Q: What surface does the binder cover?

A: A largely acidic patch of helices and loops, with exposed proline and tyrosine rings, on the iron superoxide dismutase of Methanothermobacter marburgensis. The binder is a nanobody. Every structure here is predicted, and every binding outcome is computed from those structures rather than measured.

Q: The target sequence is: MEKKFYELPELPYPYDALEPYISEEQLRIHHEKHHQAYVDGANGVLRKLDDARENGEEVDIKAALKELSFHVGGYVLHLFFWGNMGPADECGGEPDGRLAEYIEKDFGSFQRFKKEFSQAAVSAEGSGWAVLTYCQRTDRLFIMQVEKHNVNVIPHFRILMVLDVWEHAYYIDYRNVRPDYVEAFWNIVNWKEVEKRFDDLF

The starting nanobody is: QVQLQESGGGLVQAGGSLRLSCTTSGFTSSILLISWFRQAPGEEREFVGRIRTDDDDTSYADSVKGRFTISRDNAKNTFYLQMNSLKTEDTAVYYCAALERGSGKVYWGQGTQVTVSS

A model of the two together, with the target as the first chain:
């Protein structure tokens, strides 16, 4: 069987579709440069490991696995990120259906959930993500605060919604004012995609 | 009550110029961004350009770069879209939108018609 590698996906919308909340310039650079770099980095490690195995060569496995985790994490989180955003005239507001019921159950209200998620996003130290997840074992929604792309990740928690708070995600548009970026995000959340991700787990 | 009022639209010949105004009022906190959008009949709304109020940084859609300029007059709470070298493809209803700081809300004006004749 031929081995598969990671590929940069096309965005589900034009590069100017998230204006005025995320600029075309920001989105283009983020997708074409940053996401592409994670694709290239992940595939580079995969090829390095494949070549060493075929040639009987040694690899610094500790370093290789750390790099792989970081690049694959970056790839996957950006894939989710593009999908859980969309144009404001079609997106934003609040979720419906099962997701809305679970948010009420697990957080008490959408407003409490929004506050906690926003605080997780704003307070993430350095480069990171705020992530809405589902734990199948306890039948609960959780907020996960990820550092880099691969630190503080809880195994088996299913990703529903992500918000990139690396400075490269917002600095062009919002400079150092991460809270303004986080507040703007709520206008472009693609709740239909997040609802689908959740519903698909049942 | 927050209001945005566009004005200055009209009929102009190709190659001509037109200046649109967007007057803002009623904001409880500052405006972070003013953006201009346009929509031609049967088309989706298209981003035109924006200005960040903190530092007057501007950016523009590729289709209007070099022809359109956004500016402001703080004393009048007014933002401008100067449109030069107009083309028939620029015919649309033009909207301004304001992103309010803190609330994250975007407020829209009612739009002003620009018609560029050949």
């Amino acid at each position: 069987m031929e081995k598969k590698f990671y590929e940069l996906p096309e965005l589900p919308y034009p590069y100017d579709a998230l204006e005025p909340y995320i600029s075309e310039e920001q989105l283009r650079i983020h997708h074409e440069k940053h996401h592409q770099a994670y694709v290239d980095g992940a595939n580079g490690v995969l090829r390095k490991l494949d070549d060493a195995r075929e040639n009987g060569e040694e690899v610094d496995i500790k370093a290789a696995l750390k790099e792989l985790s970081f690049h694959v994490g970056g790839y996957v989180l950006h894939l989710f990120f593009w999908g859980n955003m969309g144009p404001a005239d079609e997106c934003g507001g609040e979720p419906d259906g099962r997701l809305a019921e679970y948010i009420e159950k697990d957080f008490g209200s959408f407003q409490r959930f929004k506050k906690e998620f926003s605080q997780a996003a704003v307070s993430a130290e350095g480069s990171g993500w705020a992530v809405l997840t589902y734990c199948q074992r306890t039948d609960r929604l959780f907020i996960m605060q990820v550092e880099k792309h691969n630190v503080n990740v809880i195994p088996h928690f299913r990703i529903l919604m992500v918000l990139d708070v690396w400075e490269h995600a917002y600095y062009i548009d919002y400079r150092n004012v991460r809270p303004d970026y986080v507040e703007a995000f709520w206008n472009i959340v693609n709740w239909k995609e997040v609802e689908k991700r959740f519903d698909d787990l049942f | 009550q927050v209001q945005l009022q566009e004005s200055g639209g009209g009929l102009v010949q190709a190659g001509g110029s037109l200046r649109l105004s967007c007057t803002t009022s009623g904001f409880t906190s500052s405006i972070l961004l003013i953006s201009w959008f346009r929509q031609a009949p049967g088309e989706e709304r298209e981003f035109v350009g924006r200005i960040r109020t903190d530092d007057d940084d501007t950016s523009y859609a590729d289709s209007v770069k070099g022809r359109f300029t956004i500016s402001r007059d703080n004393a009048k709470n007014t933002f401008y879209l100067q449109m030069n070298s107009l083309k028939t493809e620029d015919t649309a209803v033009y909207y301004c939108a304001a992103l309010e700081r803190g609330s994250g809300k975007v407020y829209w004006g009612q739009g002003t018609q620009v018609t560029v004749s050949s």

Numbering each chain sequentially, without an antibody scheme, where do they meet?

A: The binder's CDR2 faces target D173 and R175, CDR3 reaches target Y21, D180 and N187, and framework F37 and F47 rest on target P20 and E19. Each variant is built from, and compared with, the best design so far, the incumbent.

Q: In CDR3, S103 grazes target E183 and the G104 backbone hydrogen-bonds to target N187. Does S103T with G104A make the association less stable?

A: No, it is predicted to become more stable, and both edits carry forward. A104 keeps the hydrogen bond and adds packing against target E183 and A184, while T103 remains peripheral. That packing may help, but this pair cannot apportion credit.

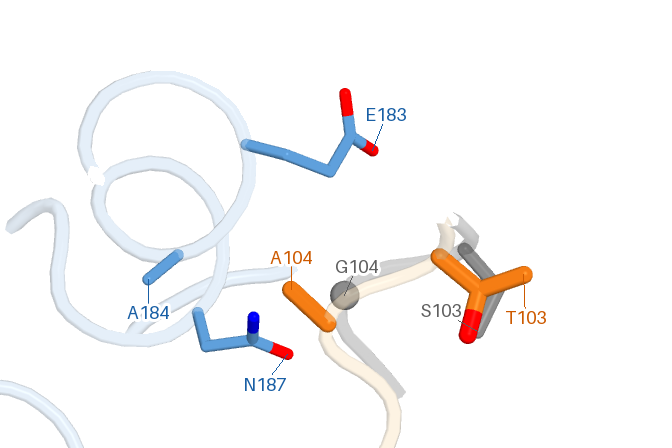
Binder S103T and G104A beside target E183, A184 and N187, with old side chains gray, new ones orange and target residues blue. Each close-up shows one of several predicted models, with close polar atoms joined by dashes; only those that persist from model to model count as bonds in the text.

Q: Binder G102 lightly brushes target D180 and E183. Would G102K lose grip?

A: No, its modelled grip tightens, making it the incumbent. The K102 backbone hydrogen-bonds to target D180, although binder R101 loses its salt bridge there. Replacing a flexible glycine may steady the loop.

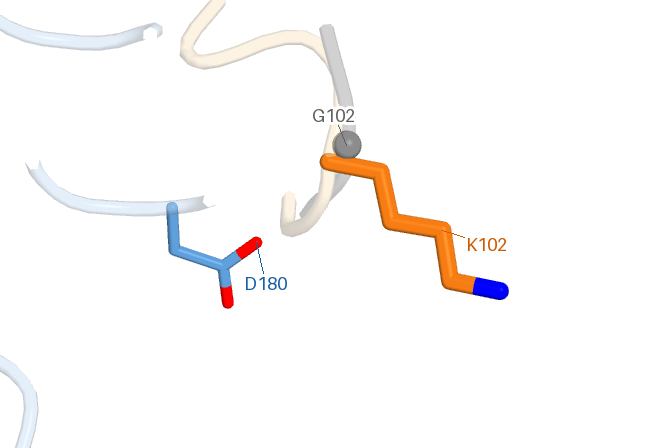
Binder G102K beside target D180.

Q: Binder A104 sits against target E183 and A184. Is reverting it, A104G, worth pursuing?

A: No, predicted binding is far worse. The backbone bond to target N187 survives, but the packing vanishes, as does binder K102's bond to target D180. Alanine's methyl probably both fills space and restrains the loop.

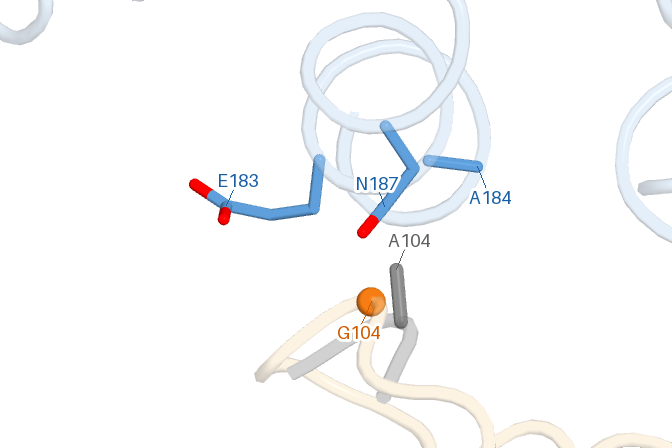
Binder A104G beside target E183, A184 and N187.

Q: In the incumbent's CDR2, R50 forms salt bridges with target E19 and D173 and leans on S23. What is the verdict on R50D: tighter, looser or the same?

A: Far looser, by prediction. No reliable bound arrangement emerges, plausibly because a negative charge now faces two acidic side chains.

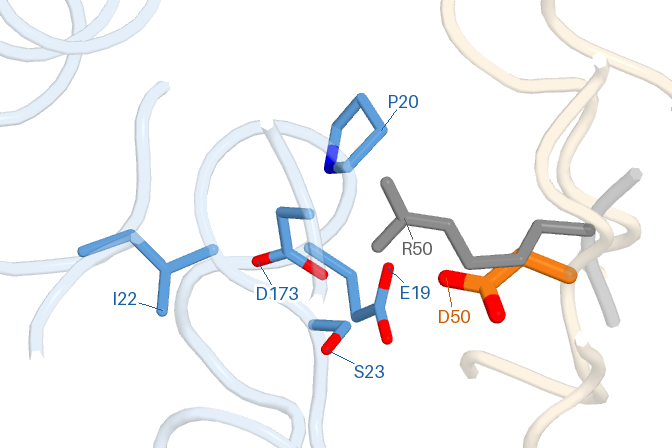
Binder R50D beside target E19, P20, I22, S23 and D173.

Q: R50N replaces that same bridging arginine, and K102H changes the residue whose backbone bonds to target D180. Together, do they favour or disfavour complex formation?

A: It is strongly disfavoured in the model. N50 hydrogen-bonds to target E19 and H102 to target D180, but both of the arginine's salt bridges are gone. The lost charge is a likely cause, though this variant does not separate the edits.

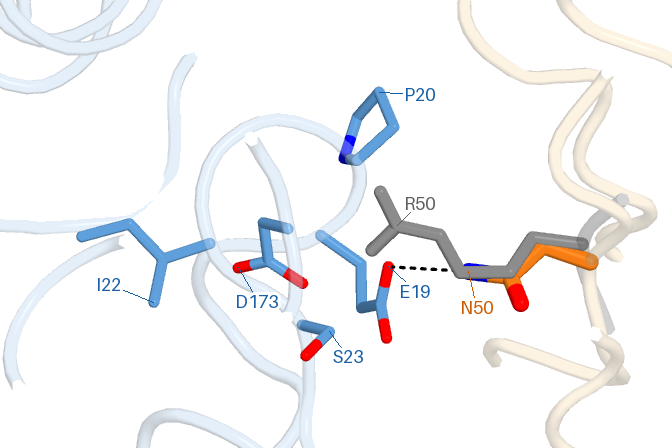
Binder R50N beside target E19, P20, I22, S23 and D173.

Q: CDR2's R52 hydrogen-bonds to the backbone of target D173 and lies against target R175, a like charge. Is R52E bad news for binding?

A: Yes, binding is expected to weaken. E52 sits near target D173, and two salt bridges disappear: binder R50 to target D173, and binder D57 to target R175. Reversing the charge seems to trade one repulsion for another while sacrificing the hydrogen bond.

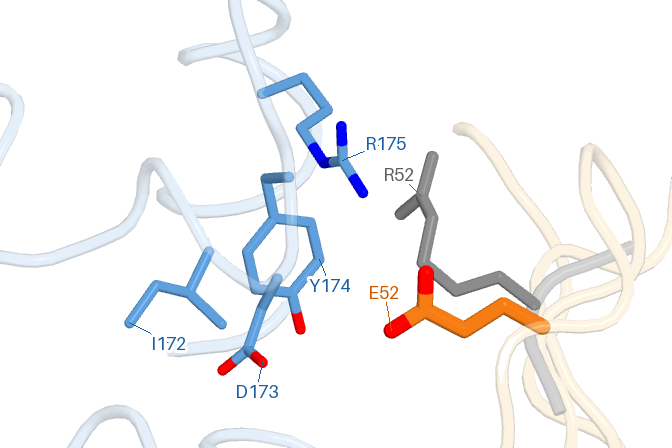
Binder R52E beside target I172, D173, Y174 and R175.

Q: Does R52F, putting a ring where that arginine meets target D173 and R175, destabilize the association?

A: Yes, the computed association is much less stable. The binder cannot be placed with confidence. Phenylalanine's inability to donate a side-chain hydrogen bond may contribute.

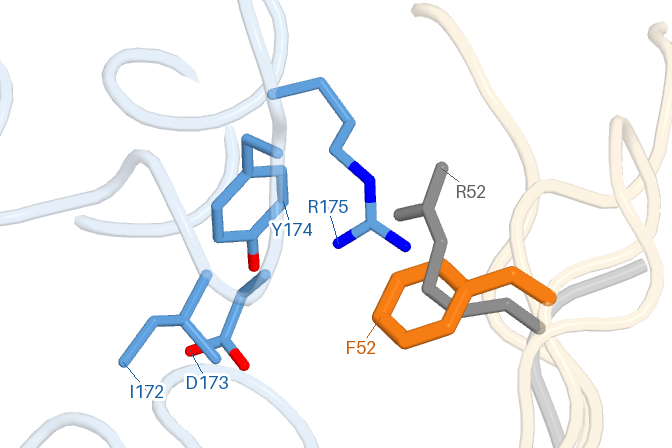
Binder R52F beside target I172, D173, Y174 and R175.

Q: Binder T103 only skims target E183. Would T103R loosen the grip?

A: Yes, the predicted grip loosens greatly. There is no dependable complex to explain why, but a nearby acid evidently does not guarantee that arginine will suit.

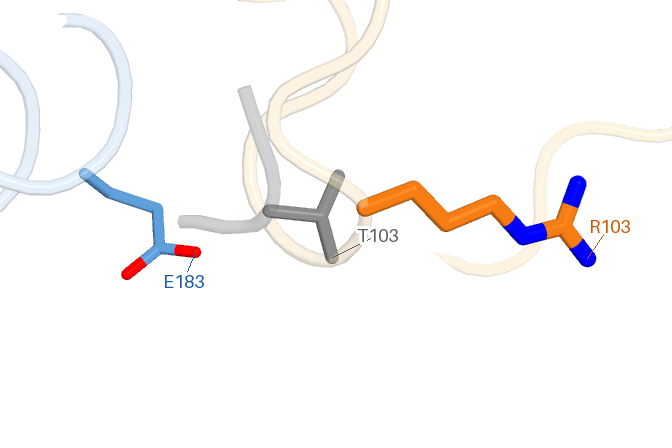
Binder T103R beside target E183.

Q: S35, in CDR1, makes marginal contact with target P20. Is S35W worth pursuing?

A: No, it is predicted to bind far worse. Its placement is uncertain; tryptophan may simply be too large for the space beside that proline.

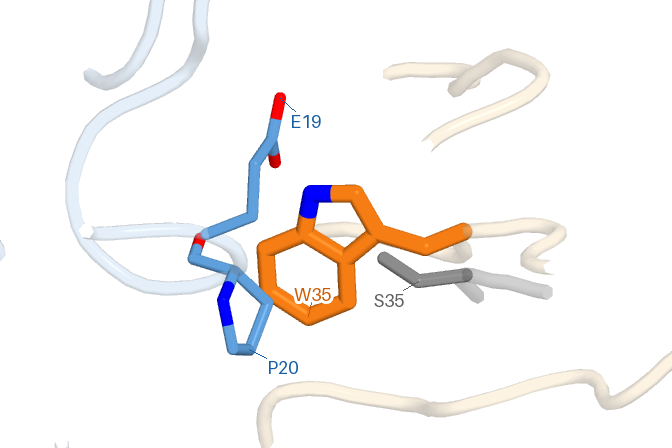
Binder S35W beside target E19 and P20.

Q: Binder T103 grazes target E183, while A104 nestles against E183 and A184. Tighter, looser or the same for T103S with A104M?

A: Looser in the prediction. M104 retains alanine's contacts, S103 has no consistent partner, and binder K102 loses its bond to target D180 as R101 regains its salt bridge. Either edit might be shifting the loop.

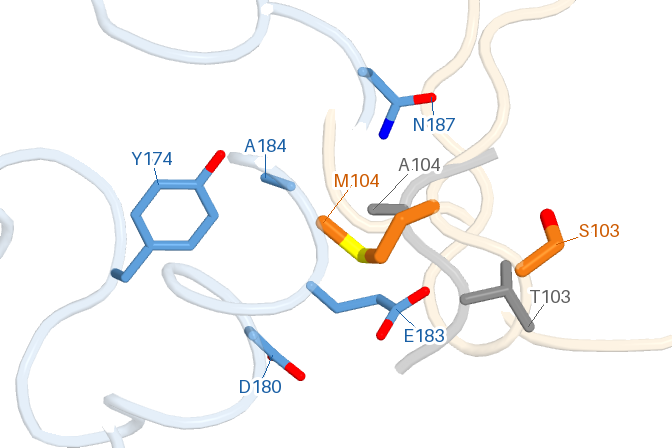
Binder T103S and A104M beside target Y174, D180, E183, A184 and N187.

Q: R50L puts a hydrophobic residue where the binder pairs with target E19 and D173. Is complex formation favoured or disfavoured?

A: Heavily disfavoured, according to the model, with no trustworthy bound position. Like aspartate and asparagine, leucine lacks the positive charge these acids appear to need.

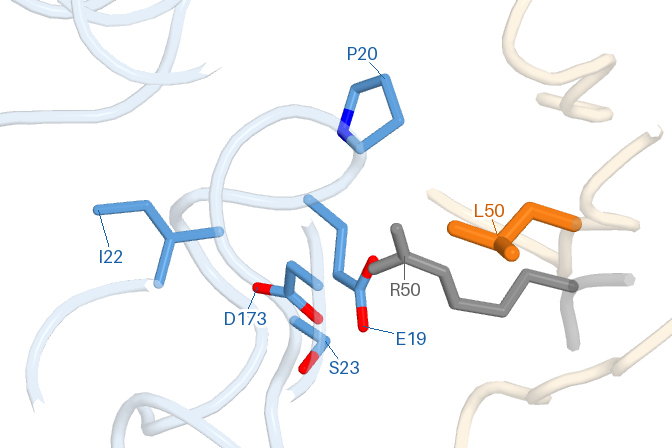
Binder R50L beside target E19, P20, I22, S23 and D173.

Q: Is T103S alone, at that glancing contact with target E183, bad news?

A: Yes, predicted binding falls. Serine still brushes E183, so direct contact does not explain it. Elsewhere, binder D57 loses its salt bridge to target R175, while binder R101 gains one to target D180. Threonine's branching may help shape the loop and seat the binder.

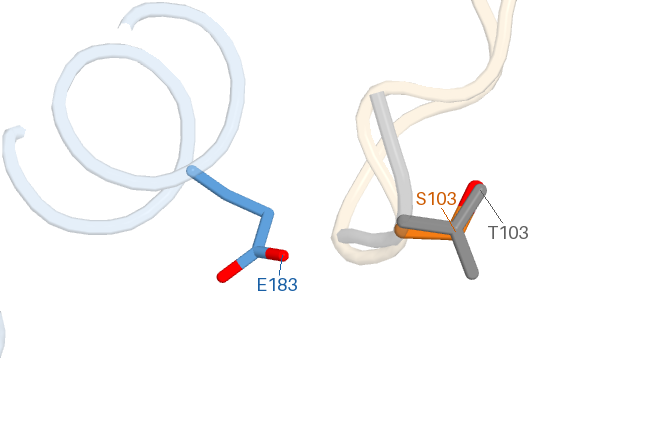
Binder T103S beside target E183.

Q: Binder K102 holds target D180 through its backbone. Does K102H alone make the association less stable?

A: No, computed stability is about the same, and the incumbent keeps lysine. Histidine preserves the backbone bond and adds a side-chain bond to D180 without evident benefit. This suggests the backbone matters most here, and points to R50N as the harmful edit in the earlier pair.

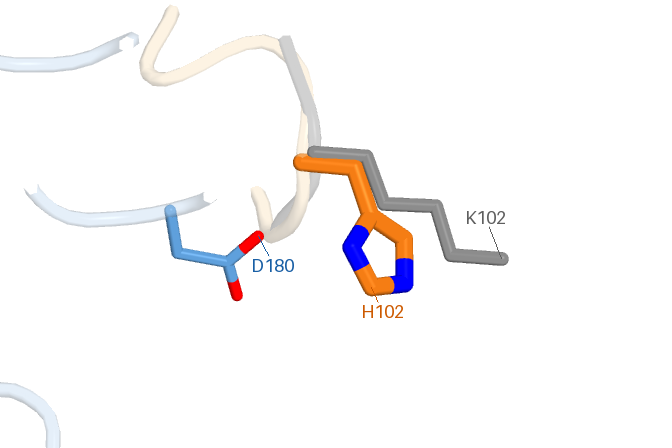
Binder K102H beside target D180.

Q: Binder R50 bridges target E19 and D173, and A104 rests on target E183 and A184. Would R50H with A104R lose grip?

A: Yes, its expected grip is far weaker, and no convincing complex forms in the model. Histidine is shorter than arginine and mostly neutral, while arginine at 104 could crowd the target helix. Either or both could be responsible.

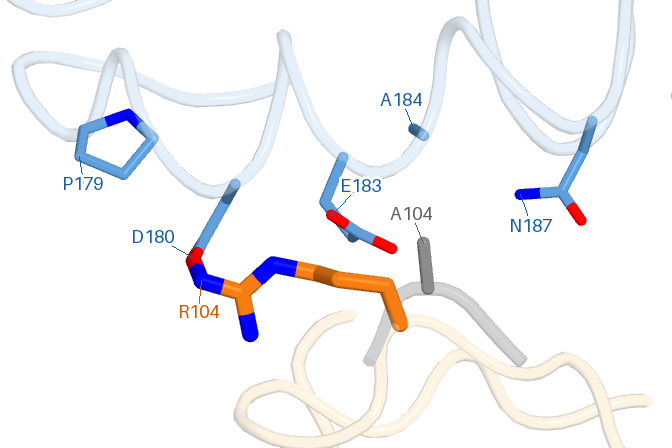
Binder A104R beside target P179, D180, E183, A184 and N187.

Q: CDR1's L33 scarcely reaches target P20. What is the verdict on L33P?

A: Tighter, as modelled, and it becomes the incumbent. P33 is just as marginal a contact, but binder R52 gains a bond to the target I172 backbone, and binder R101 replaces L32 against target Y174. Meanwhile, binder R50 loses target S23 and D173, and binder D57 approaches the like-charged target E25. Proline may stiffen CDR1 and reseat the interface, though these mixed changes leave the reason open.

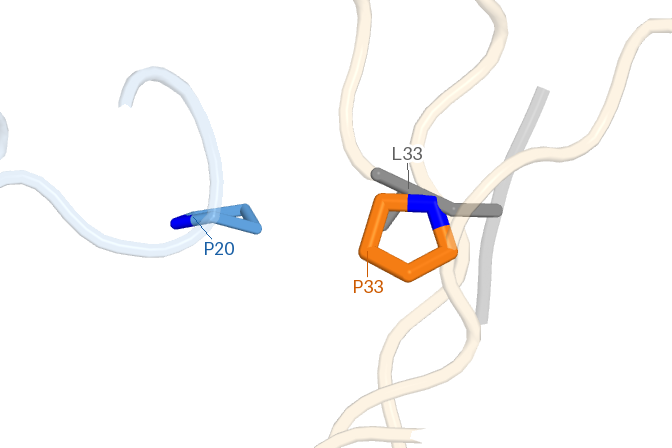
Binder L33P beside target P20.

Q: Which design is best overall?

A: The one carrying L33P, G102K, S103T and G104A, predicted to bind far better than the start, with a confidently modelled interface: QVQLQESGGGLVQAGGSLRLSCTTSGFTSSILPISWFRQAPGEEREFVGRIRTDDDDTSYADSVKGRFTISRDNAKNTFYLQMNSLKTEDTAVYYCAALERKTAKVYWGQGTQVTVSS

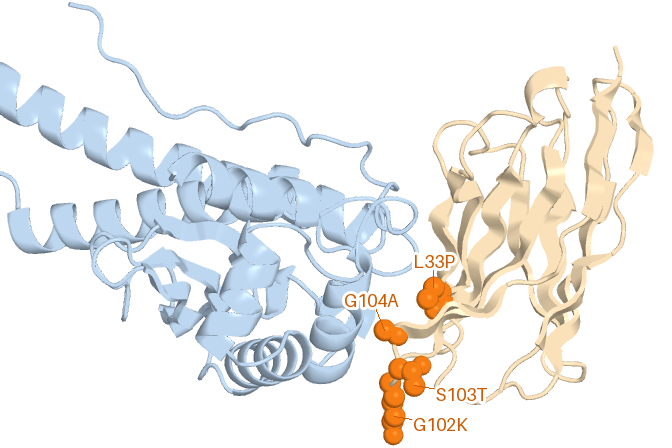
The final complex, with the target pale blue, the binder pale orange and side chains that differ from the start as orange spheres.

Q: What does this target want from a binder?

A: The predictions favour two CDR2 arginines: R50 for the target's acids, with E25 its partner in the final complex, and R52 for the backbone of target I172 and D173. Binder D55 pairs with target R175. Hydrophobic binder residues F37, F47, L99 and V106 cover the region of target E19, P20 and Y21, and binder R101 lies on target Y174 and D180, though no variant tests D55 or these five.

They also favour residues likely to restrain the binder's loops: proline at 33, lysine or histidine over glycine at 102, threonine at 103, and a compact alanine at 104 against target E183 and A184. They argue against replacing either CDR2 arginine, returning 103 to serine or 104 to glycine, and introducing tryptophan at 35 or arginine at 103.